The target is a phasin domain-containing protein from Chlamydiota. The site is a surface of helices, where nonpolar side chains lie among glutamates and lysines, together with a proline-rich loop near the N-terminus.

Here is the target: MEPVNPNQPPSYNQEFNQSVELFAKSFQGYQEAGFDAQKRQYEKVMNESLTIMKQAAGAMVNSHLQNLRNQLSDDLGKYMQHPDASTKAKIQEDINQLRNSSH

And here is our starting binder, a nanobody: DVQLVESGGGLVQPGGSLRLSCAASESILGILRLAWYRQGPGEQRELVAVIYAPILIRYADSVKGRFTISRDNAKNMVYLLMSNLRPEDTAVYYCNRTIAGPWGQGTQVTVSS

Predicted structure:
């Protein structure tokens, strides 16, 4: 058996797509959580998902995905300051744009 | 920085089982994401399983129902329990925290009759 080349790049597109979905699931969990400790855990997953999106989009040299990810990050910040229907809707729109662009 | 070292690979027959281990050099209590990847010869590295403690576990479609990721915070270990192994599962398996992190040596799993 020939040795596997450990320097083969990972599938950054797969990582990006999964991170979008983990963000989306964690945002849903954050809104549904009954306790502050649960909310904090979902917030950590959302933030880690944003970090992975940034790293993957950077490695793919994909400025469009980076811009969409940055928009989501900014809108999350606004939602955290003022959680209401308008700030929530912007996050949902950002997630949809990421889903449409990440395939 | 936390060092992650994979072990537990080996040669198994189709239908067999194997448990991979990933040992951390220090506490993993503060590490949110831990994942297993694999890479077959000439192939890209692919995500196999990810655990976001305590709330989310996800698997690649090709391994759902056969593989189980878990973590033991007290022992600073991450595990991948592989059941009903197939020749297509032959690969070097890697444990990592993030996509951008450095990769270890991995552990070879070979499924062959």
């Amino acid at each position: 058996m020939e040795p596997v080349n450990p320097n083969q790049p990972p599938s950054y597109n797969q990582e990006f797509n999964q991170s979008v979905e983990l963000f989306a699931k964690s945002f849903q969990g954050y809104q549904e959580a009954g306790f502050d400790a649960q909310k904090r855990q979902y917030e950590k997953v959302m933030n880690e998902s944003l970090t992975i999106m940034k790293q993957a989009a950077g490695a793919m040299v994909n400025s469009h995905l980076q811009n969409l990810r940055n928009q989501l990050s900014d809108d999350l910040g606004k939602y955290m300051q003022h959680p209401d229907a308008s700030t929530k809707a912007k996050i949902q729109e950002d997630i949809n744009q990421l889903r449409n662009s990440s395939h | 920085d936390v060092q992650l070292v994979e072990s537990g690979g080996g040669l198994v027959q189709p239908g067999g089982s194997l448990r991979l281990s990933c040992a951390a050099s220090e506490s993993i209590l503060g590490i949110l994401r831990l994942a297993w990847y694999r890479q077959g010869p000439g192939e890209q590295r692919e995500l196999v399983a990810v655990i976001y403690a305590p709330i989310l576990i996800r698997y690649a479609d090709s391994v759902k129902g056969r593989f189980t990721i878990s973590r033991d915070n007290a022992k600073n270990m991450v595990y991948l329990l592989m059941s009903n192994l197939r020749p297509e599962d032959t690969a070097v398996y890697y444990c990592n925290r993030t996509i951008a992190g450095p990769w270890g040596q991995g552990t070879q799993v070979t499924v062959s009759s």

Residues are numbered sequentially along each chain, not by an antibody scheme. Every structure and outcome here is a computed view of the interface, not a laboratory measurement. Each variant is made from, and compared with, the best design so far, which I call the parent.

We begin with Ile55→Val and Arg58→Lys in CDR2, and Ile99→Val in CDR3. Ile55 rests on target Tyr42 and Val45, Arg58 on target Leu22, and Ile99 on target Pro10, Tyr12 and Glu15. Given these mutations, the binder is predicted to bind worse. No reliable pose emerges. Each side chain gets shorter, which may loosen the fit, but we cannot single one out.

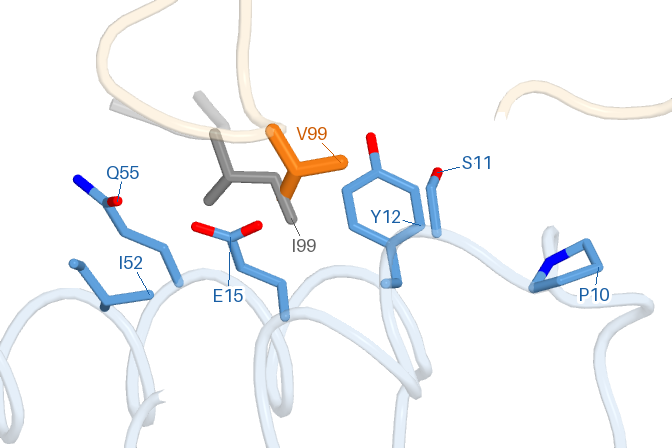
Ile99→Val near target Pro10, Tyr12 and Glu15, with the old side chain gray, the new one orange and target residues blue. In every panel, a dashed line is a polar contact in that particular model; the description keeps to bonds found in a majority of the models.

Next come Leu32→Val in CDR1, Ile55→Leu, and Ala100→Leu in CDR3. Leu32 touches target Lys44, Val45 and Glu48, Ile55 touches target Tyr42 and Val45, and Ala100 has no lasting partner. These mutations boost predicted affinity, and the variant becomes the parent. Val32 lets go of target Val45, Leu55 shifts to target Gln41, and Leu100 reaches target Tyr12 and Gln55. That added packing may help, though the three arrive together.

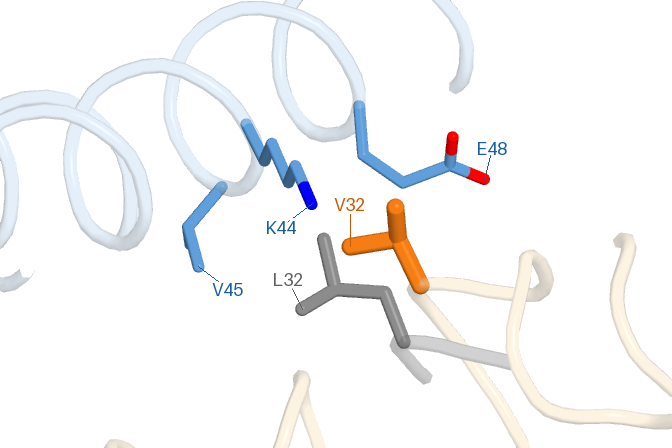
Leu32→Val beside target Lys44, Val45 and Glu48.

Now take Arg33→Asn in CDR1. The arginine forms a salt bridge with target Glu15 and lies against target Glu48 and Ile52. Relative to the parent, predicted affinity decreases sharply, and the binder cannot be placed with confidence. A short, neutral asparagine presumably supplies neither the reach nor the charge that suits these glutamates.

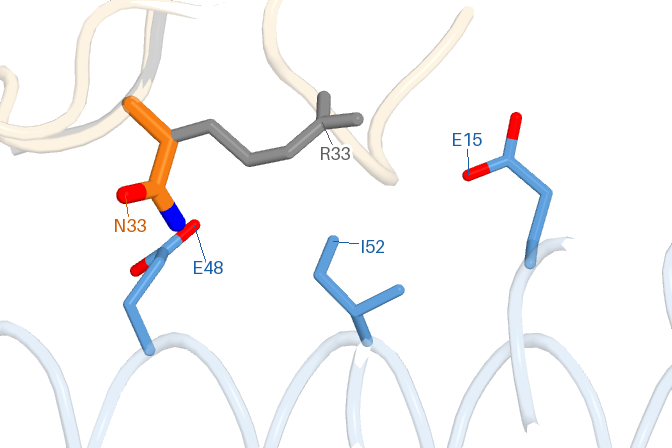
Arg33→Asn laid onto the parent's pose, with target Glu15, Glu48 and Ile52.

Leu100→Ser replaces the leucine lying on target Tyr12 and Gln55. With serine there, the binder is expected to bind worse. Serine holds no steady contact, and binder Leu55 also loses target Gln41. This suggests that the leucine's nonpolar bulk does useful work.

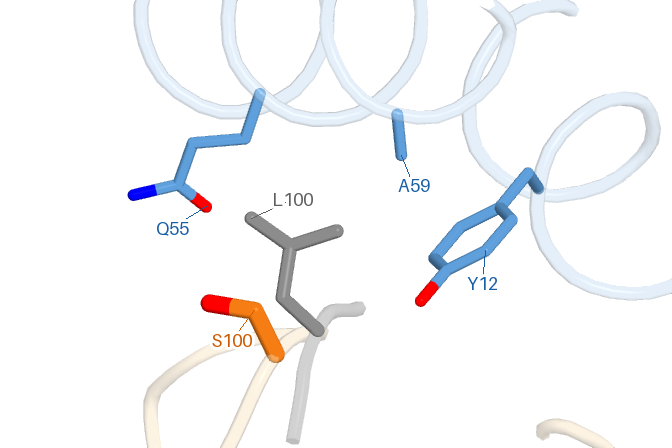
Leu100→Ser near target Tyr12, Gln55 and Ala59.

Consider Arg33→Lys with Tyr52→Asp. Arg33 pairs with target Glu15, while Tyr52, in CDR2, covers target Leu22, Val45 and Glu48. The pair severely compromises predicted affinity and leaves no dependable pose. Aspartate would bring negative charge to nonpolar residues and a glutamate, so we cannot tell whether lysine alone would serve.

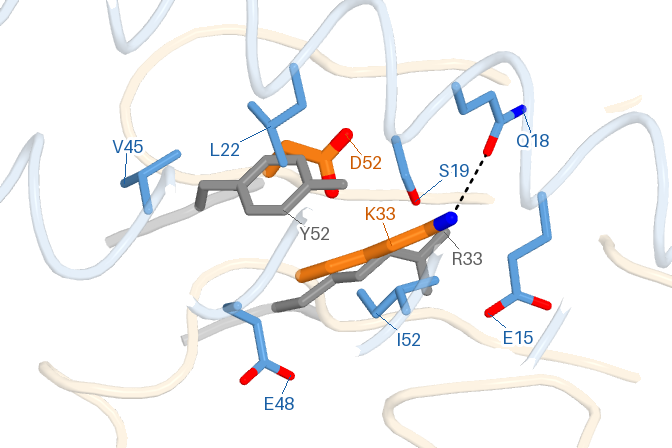
Arg33→Lys and Tyr52→Asp among target Glu15, Leu22, Val45 and Glu48.

Another variant combines Leu55→Val and Ile99→Thr. In this parent, Leu55 touches target Gln41, and Ile99 nestles among target Tyr12, Glu15, Ile52, Gln55 and Ala56. Computed affinity falls steeply, with no trustworthy pose to inspect. A smaller, more polar threonine may fill that niche poorly, although the valine could contribute.

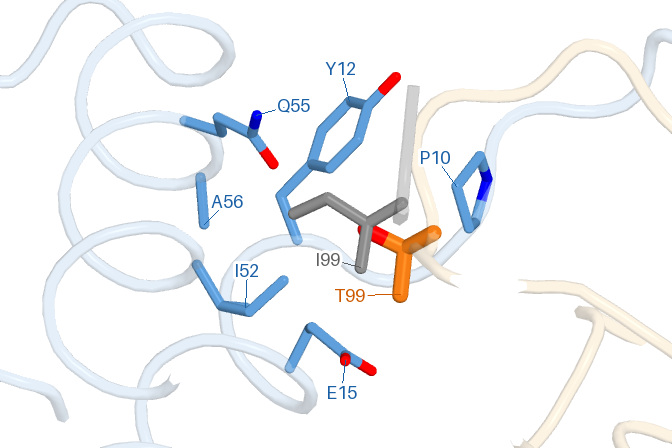
Ile99→Thr among target Tyr12, Glu15, Ile52, Gln55 and Ala56.

What about Val32→His, Tyr52→Asn and Leu56→Pro? Val32 meets target Lys44 and Glu48. Tyr52 and Leu56, both in CDR2, share target Leu22 and Val45, and Leu56 also touches target Lys25. So changed, the binder is predicted to bind far worse. Its placement is uncertain, but two side chains covering a nonpolar patch have shrunk, and proline may distort the loop.

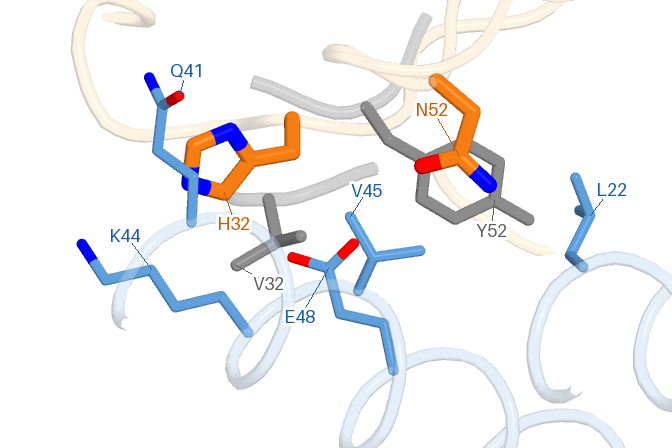
Val32→His and Tyr52→Asn near target Leu22, Lys44, Val45 and Glu48.

Then we have Arg33→Phe, Tyr52→Asp and Leu100→Ile. These replace, respectively, the partners of target Glu15, of target Leu22 and Val45, and of target Tyr12 and Gln55. The mutations greatly weaken modelled affinity, and no convincing pose results. Phenylalanine cannot form the salt bridge, and aspartate may repel target Glu48; either could matter.

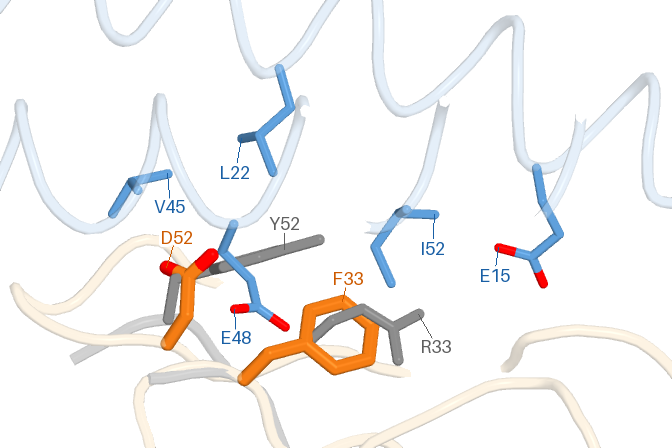
Tyr52→Asp and Arg33→Phe laid onto the parent's pose, with target Glu15, Leu22, Val45 and Glu48.

Ile99→Met alters only the residue sitting among target Tyr12, Glu15, Ile52, Gln55 and Ala56. Against the parent, expected affinity decreases. Methionine keeps the first two partners and picks up target Pro10, but leaves the other three. Being nonpolar is apparently not enough; isoleucine's branched shape seems to fit better.

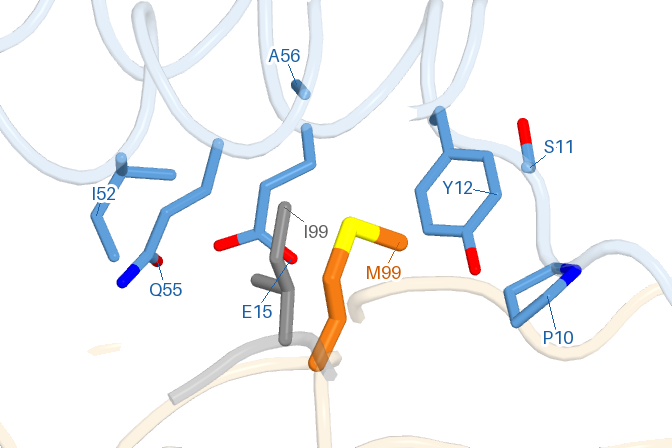
Ile99→Met with target Pro10, Tyr12, Glu15, Ile52, Gln55 and Ala56.

Now we look at Ala53→Asn, Leu56→Tyr and Ile99→His. Ala53, in CDR2, has no regular partner, Leu56 lies on target Leu22, Lys25 and Val45, and Ile99 sits between target Tyr12 and Ile52. With all three mutations, the binder is expected to bind much worse. No pose is reliable enough to show why, though a polar ring may suit the isoleucine's niche badly.

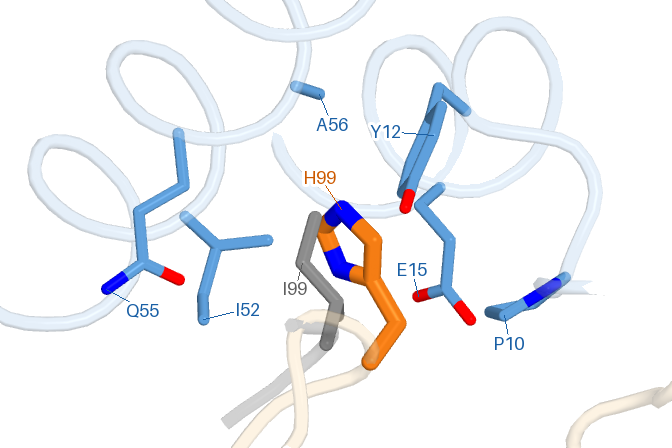
Ile99→His laid onto the parent's pose, with target Tyr12, Glu15 and Ile52.

Ala53→Leu changes that same alanine, which makes no steady contact with the target. The mutation greatly boosts predicted affinity, and we carry it forward. Leu53 settles against target Gln41 and Lys44, although binder Leu56 loses target Val45. Leucine probably spans a gap that alanine cannot, and even polar residues like these offer carbon chains to pack against.

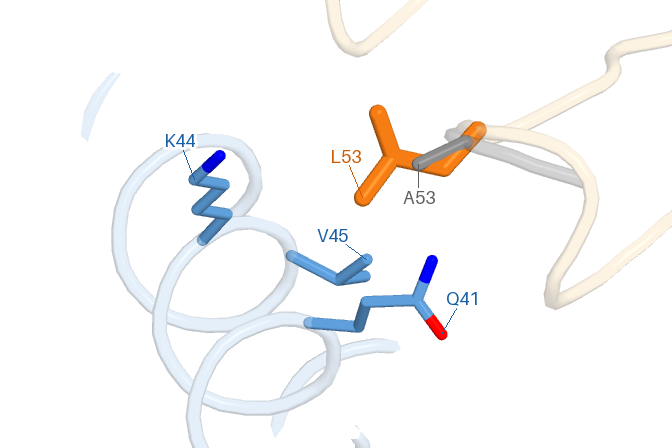
Ala53→Leu beside target Gln41, Lys44 and Val45.

Tyr52→Phe removes the hydroxyl from a ring that, in this parent, touches target Leu22 and Val45. Predicted affinity decreases. Phenylalanine keeps both partners and adds target Glu48 and Ile52, so the contacts do not explain the loss.

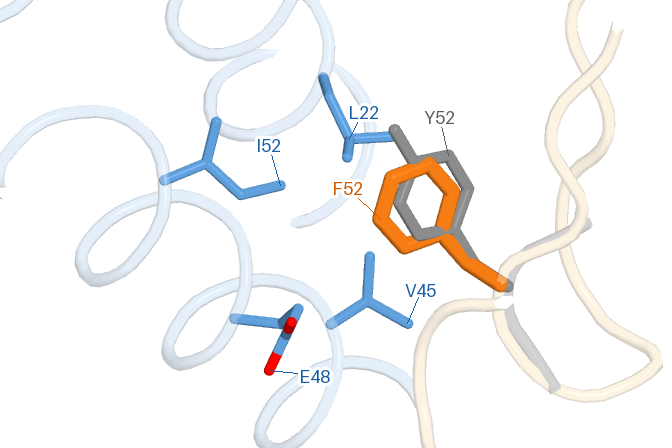
Tyr52→Phe with target Leu22, Val45, Glu48 and Ile52.

We turn to Leu29→Ser with Leu56→Phe. Leu29, in CDR1, has no steady contact, and Leu56 now touches only target Lys25. Given both mutations, the binder is predicted to bind better, and this becomes the parent. Ser29 also lacks a steady partner, while Phe56 spreads across target Leu22, Lys25, Ser26, Tyr42 and Val45. The broad ring is a plausible cause, but neither mutation is tested alone.

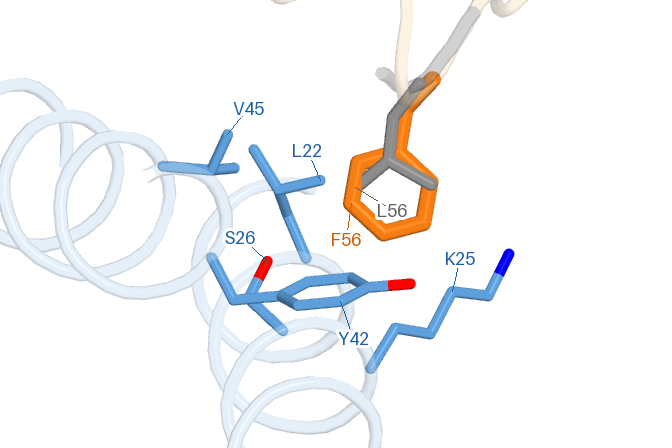
Leu56→Phe among target Leu22, Lys25, Ser26, Tyr42 and Val45.

Leu53→Arg replaces a leucine now lying on target Gln41, Lys44 and Val45. The mutation compromises computed affinity. Arginine makes a hydrogen bond to target Gln41 but brings its positive charge close to target Lys44. Repulsion and lost packing probably outweigh the new bond.

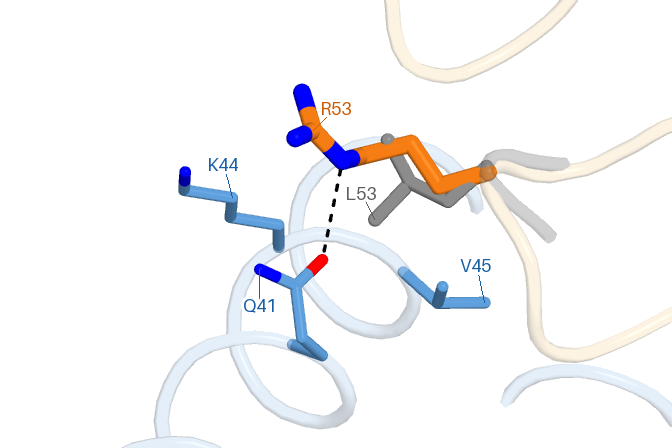
Leu53→Arg beside target Gln41, Lys44 and Val45.

Suppose Leu53→Arg comes with Ile99→Pro, changing both the leucine by target Lys44 and the isoleucine between target Tyr12 and Ile52. Modelled affinity drops far below the parent's. Arg53 again sits near the target's lysine, and Pro99 loses target Gln55 and Ala56. Since arginine alone costs less, proline seems to add a penalty, perhaps through shorter reach or a constrained backbone.

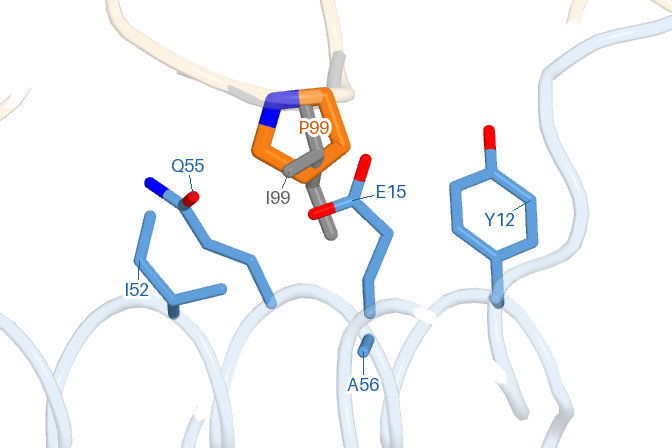
Ile99→Pro with target Tyr12, Glu15, Ile52, Gln55 and Ala56.

Tyr52→Met and Leu53→Asn change two neighbors. Tyr52 touches target Leu22, Val45 and Glu48, and Leu53 touches target Gln41, Lys44 and Val45. This binder is expected to bind far worse. Methionine keeps the tyrosine's partners, while asparagine only grazes target Gln41 and Val45, and some framework contacts with the target's loop disappear. Thinner packing may be responsible, but either mutation could contribute.

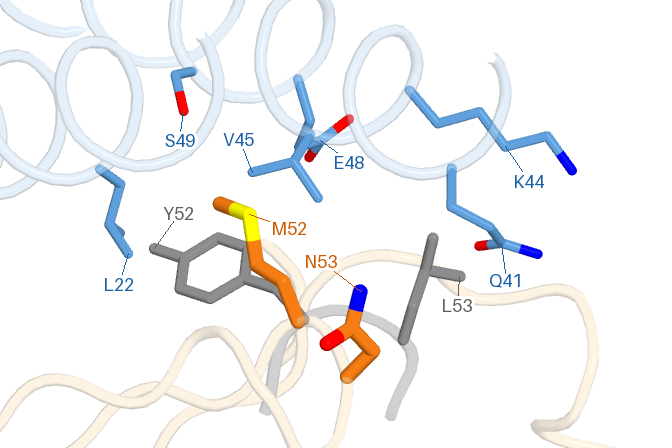
Tyr52→Met and Leu53→Asn near target Leu22, Gln41, Lys44, Val45 and Glu48.

Take Arg33→Ile, Pro54→Ala and Phe56→Met. Arg33 bridges to target Glu15, Pro54 in CDR2 just brushes target Gln41, and Phe56 covers the patch around target Leu22 and Tyr42. These mutations severely compromise expected affinity, leaving the pose unresolved. Losing both a salt bridge and a broad ring could account for that.

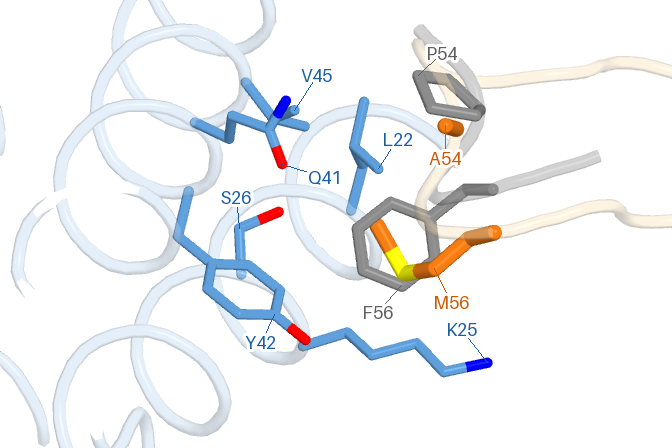
Phe56→Met and Pro54→Ala near target Leu22, Lys25, Gln41 and Tyr42.

Leu55→Ile restores the starting residue where leucine now touches target Gln41 and Tyr42. Predicted affinity is roughly maintained, and the parent stays. Isoleucine keeps both partners and adds target Val45, which suggests that either isomer fits here.

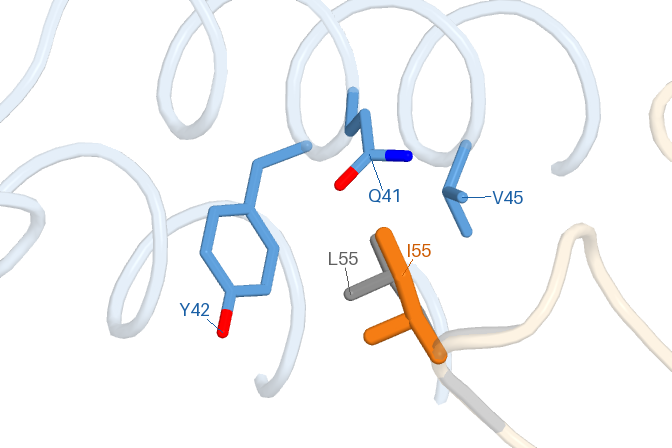
Leu55→Ile beside target Gln41, Tyr42 and Val45.

Our best design therefore carries Leu29→Ser, Leu32→Val, Ala53→Leu, Ile55→Leu, Leu56→Phe and Ala100→Leu. It is predicted to bind far better than the starting nanobody, and its interface is modelled with confidence.

Here is its sequence: DVQLVESGGGLVQPGGSLRLSCAASESISGIVRLAWYRQGPGEQRELVAVIYLPLFIRYADSVKGRFTISRDNAKNMVYLLMSNLRPEDTAVYYCNRTILGPWGQGTQVTVSS

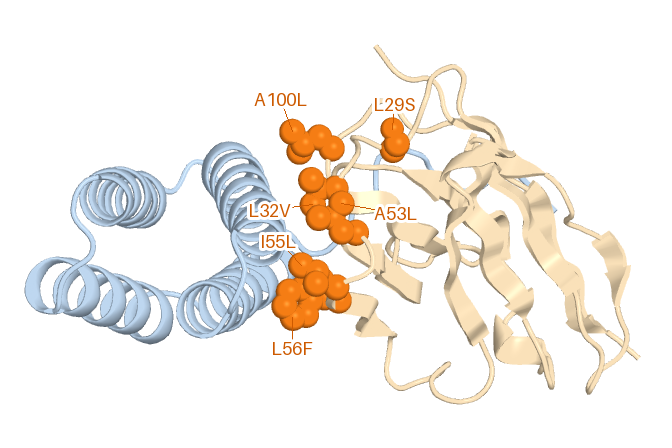
The whole final complex, with the target pale blue, the binder pale orange, and side chains that differ from the start as orange spheres.

So what does this target want? The predictions favor a salt bridge set within well-fitted nonpolar packing. Binder Arg33 pairs with target Glu15, which also takes a hydrogen bond from framework Tyr37. In CDR2, they favor tyrosine at 52, leucine at 53, leucine or isoleucine at 55, and probably phenylalanine at 56, together covering the surface around target Leu22, Gln41 and Val45. In CDR3, they favor branched isoleucine at 99 and bulky leucine at 100, both against target Tyr12 and Gln55. The binder's framework Gln44, Arg45 and Trp103 meet the proline-rich loop, though no variant tests them.

The predictions argue against giving up the binder's Arg33, placing positive charge beside target Lys44, or trading packing side chains for small polar ones. Even conservative swaps deserve care: phenylalanine at binder position 52 and methionine at 99 each lower predicted affinity.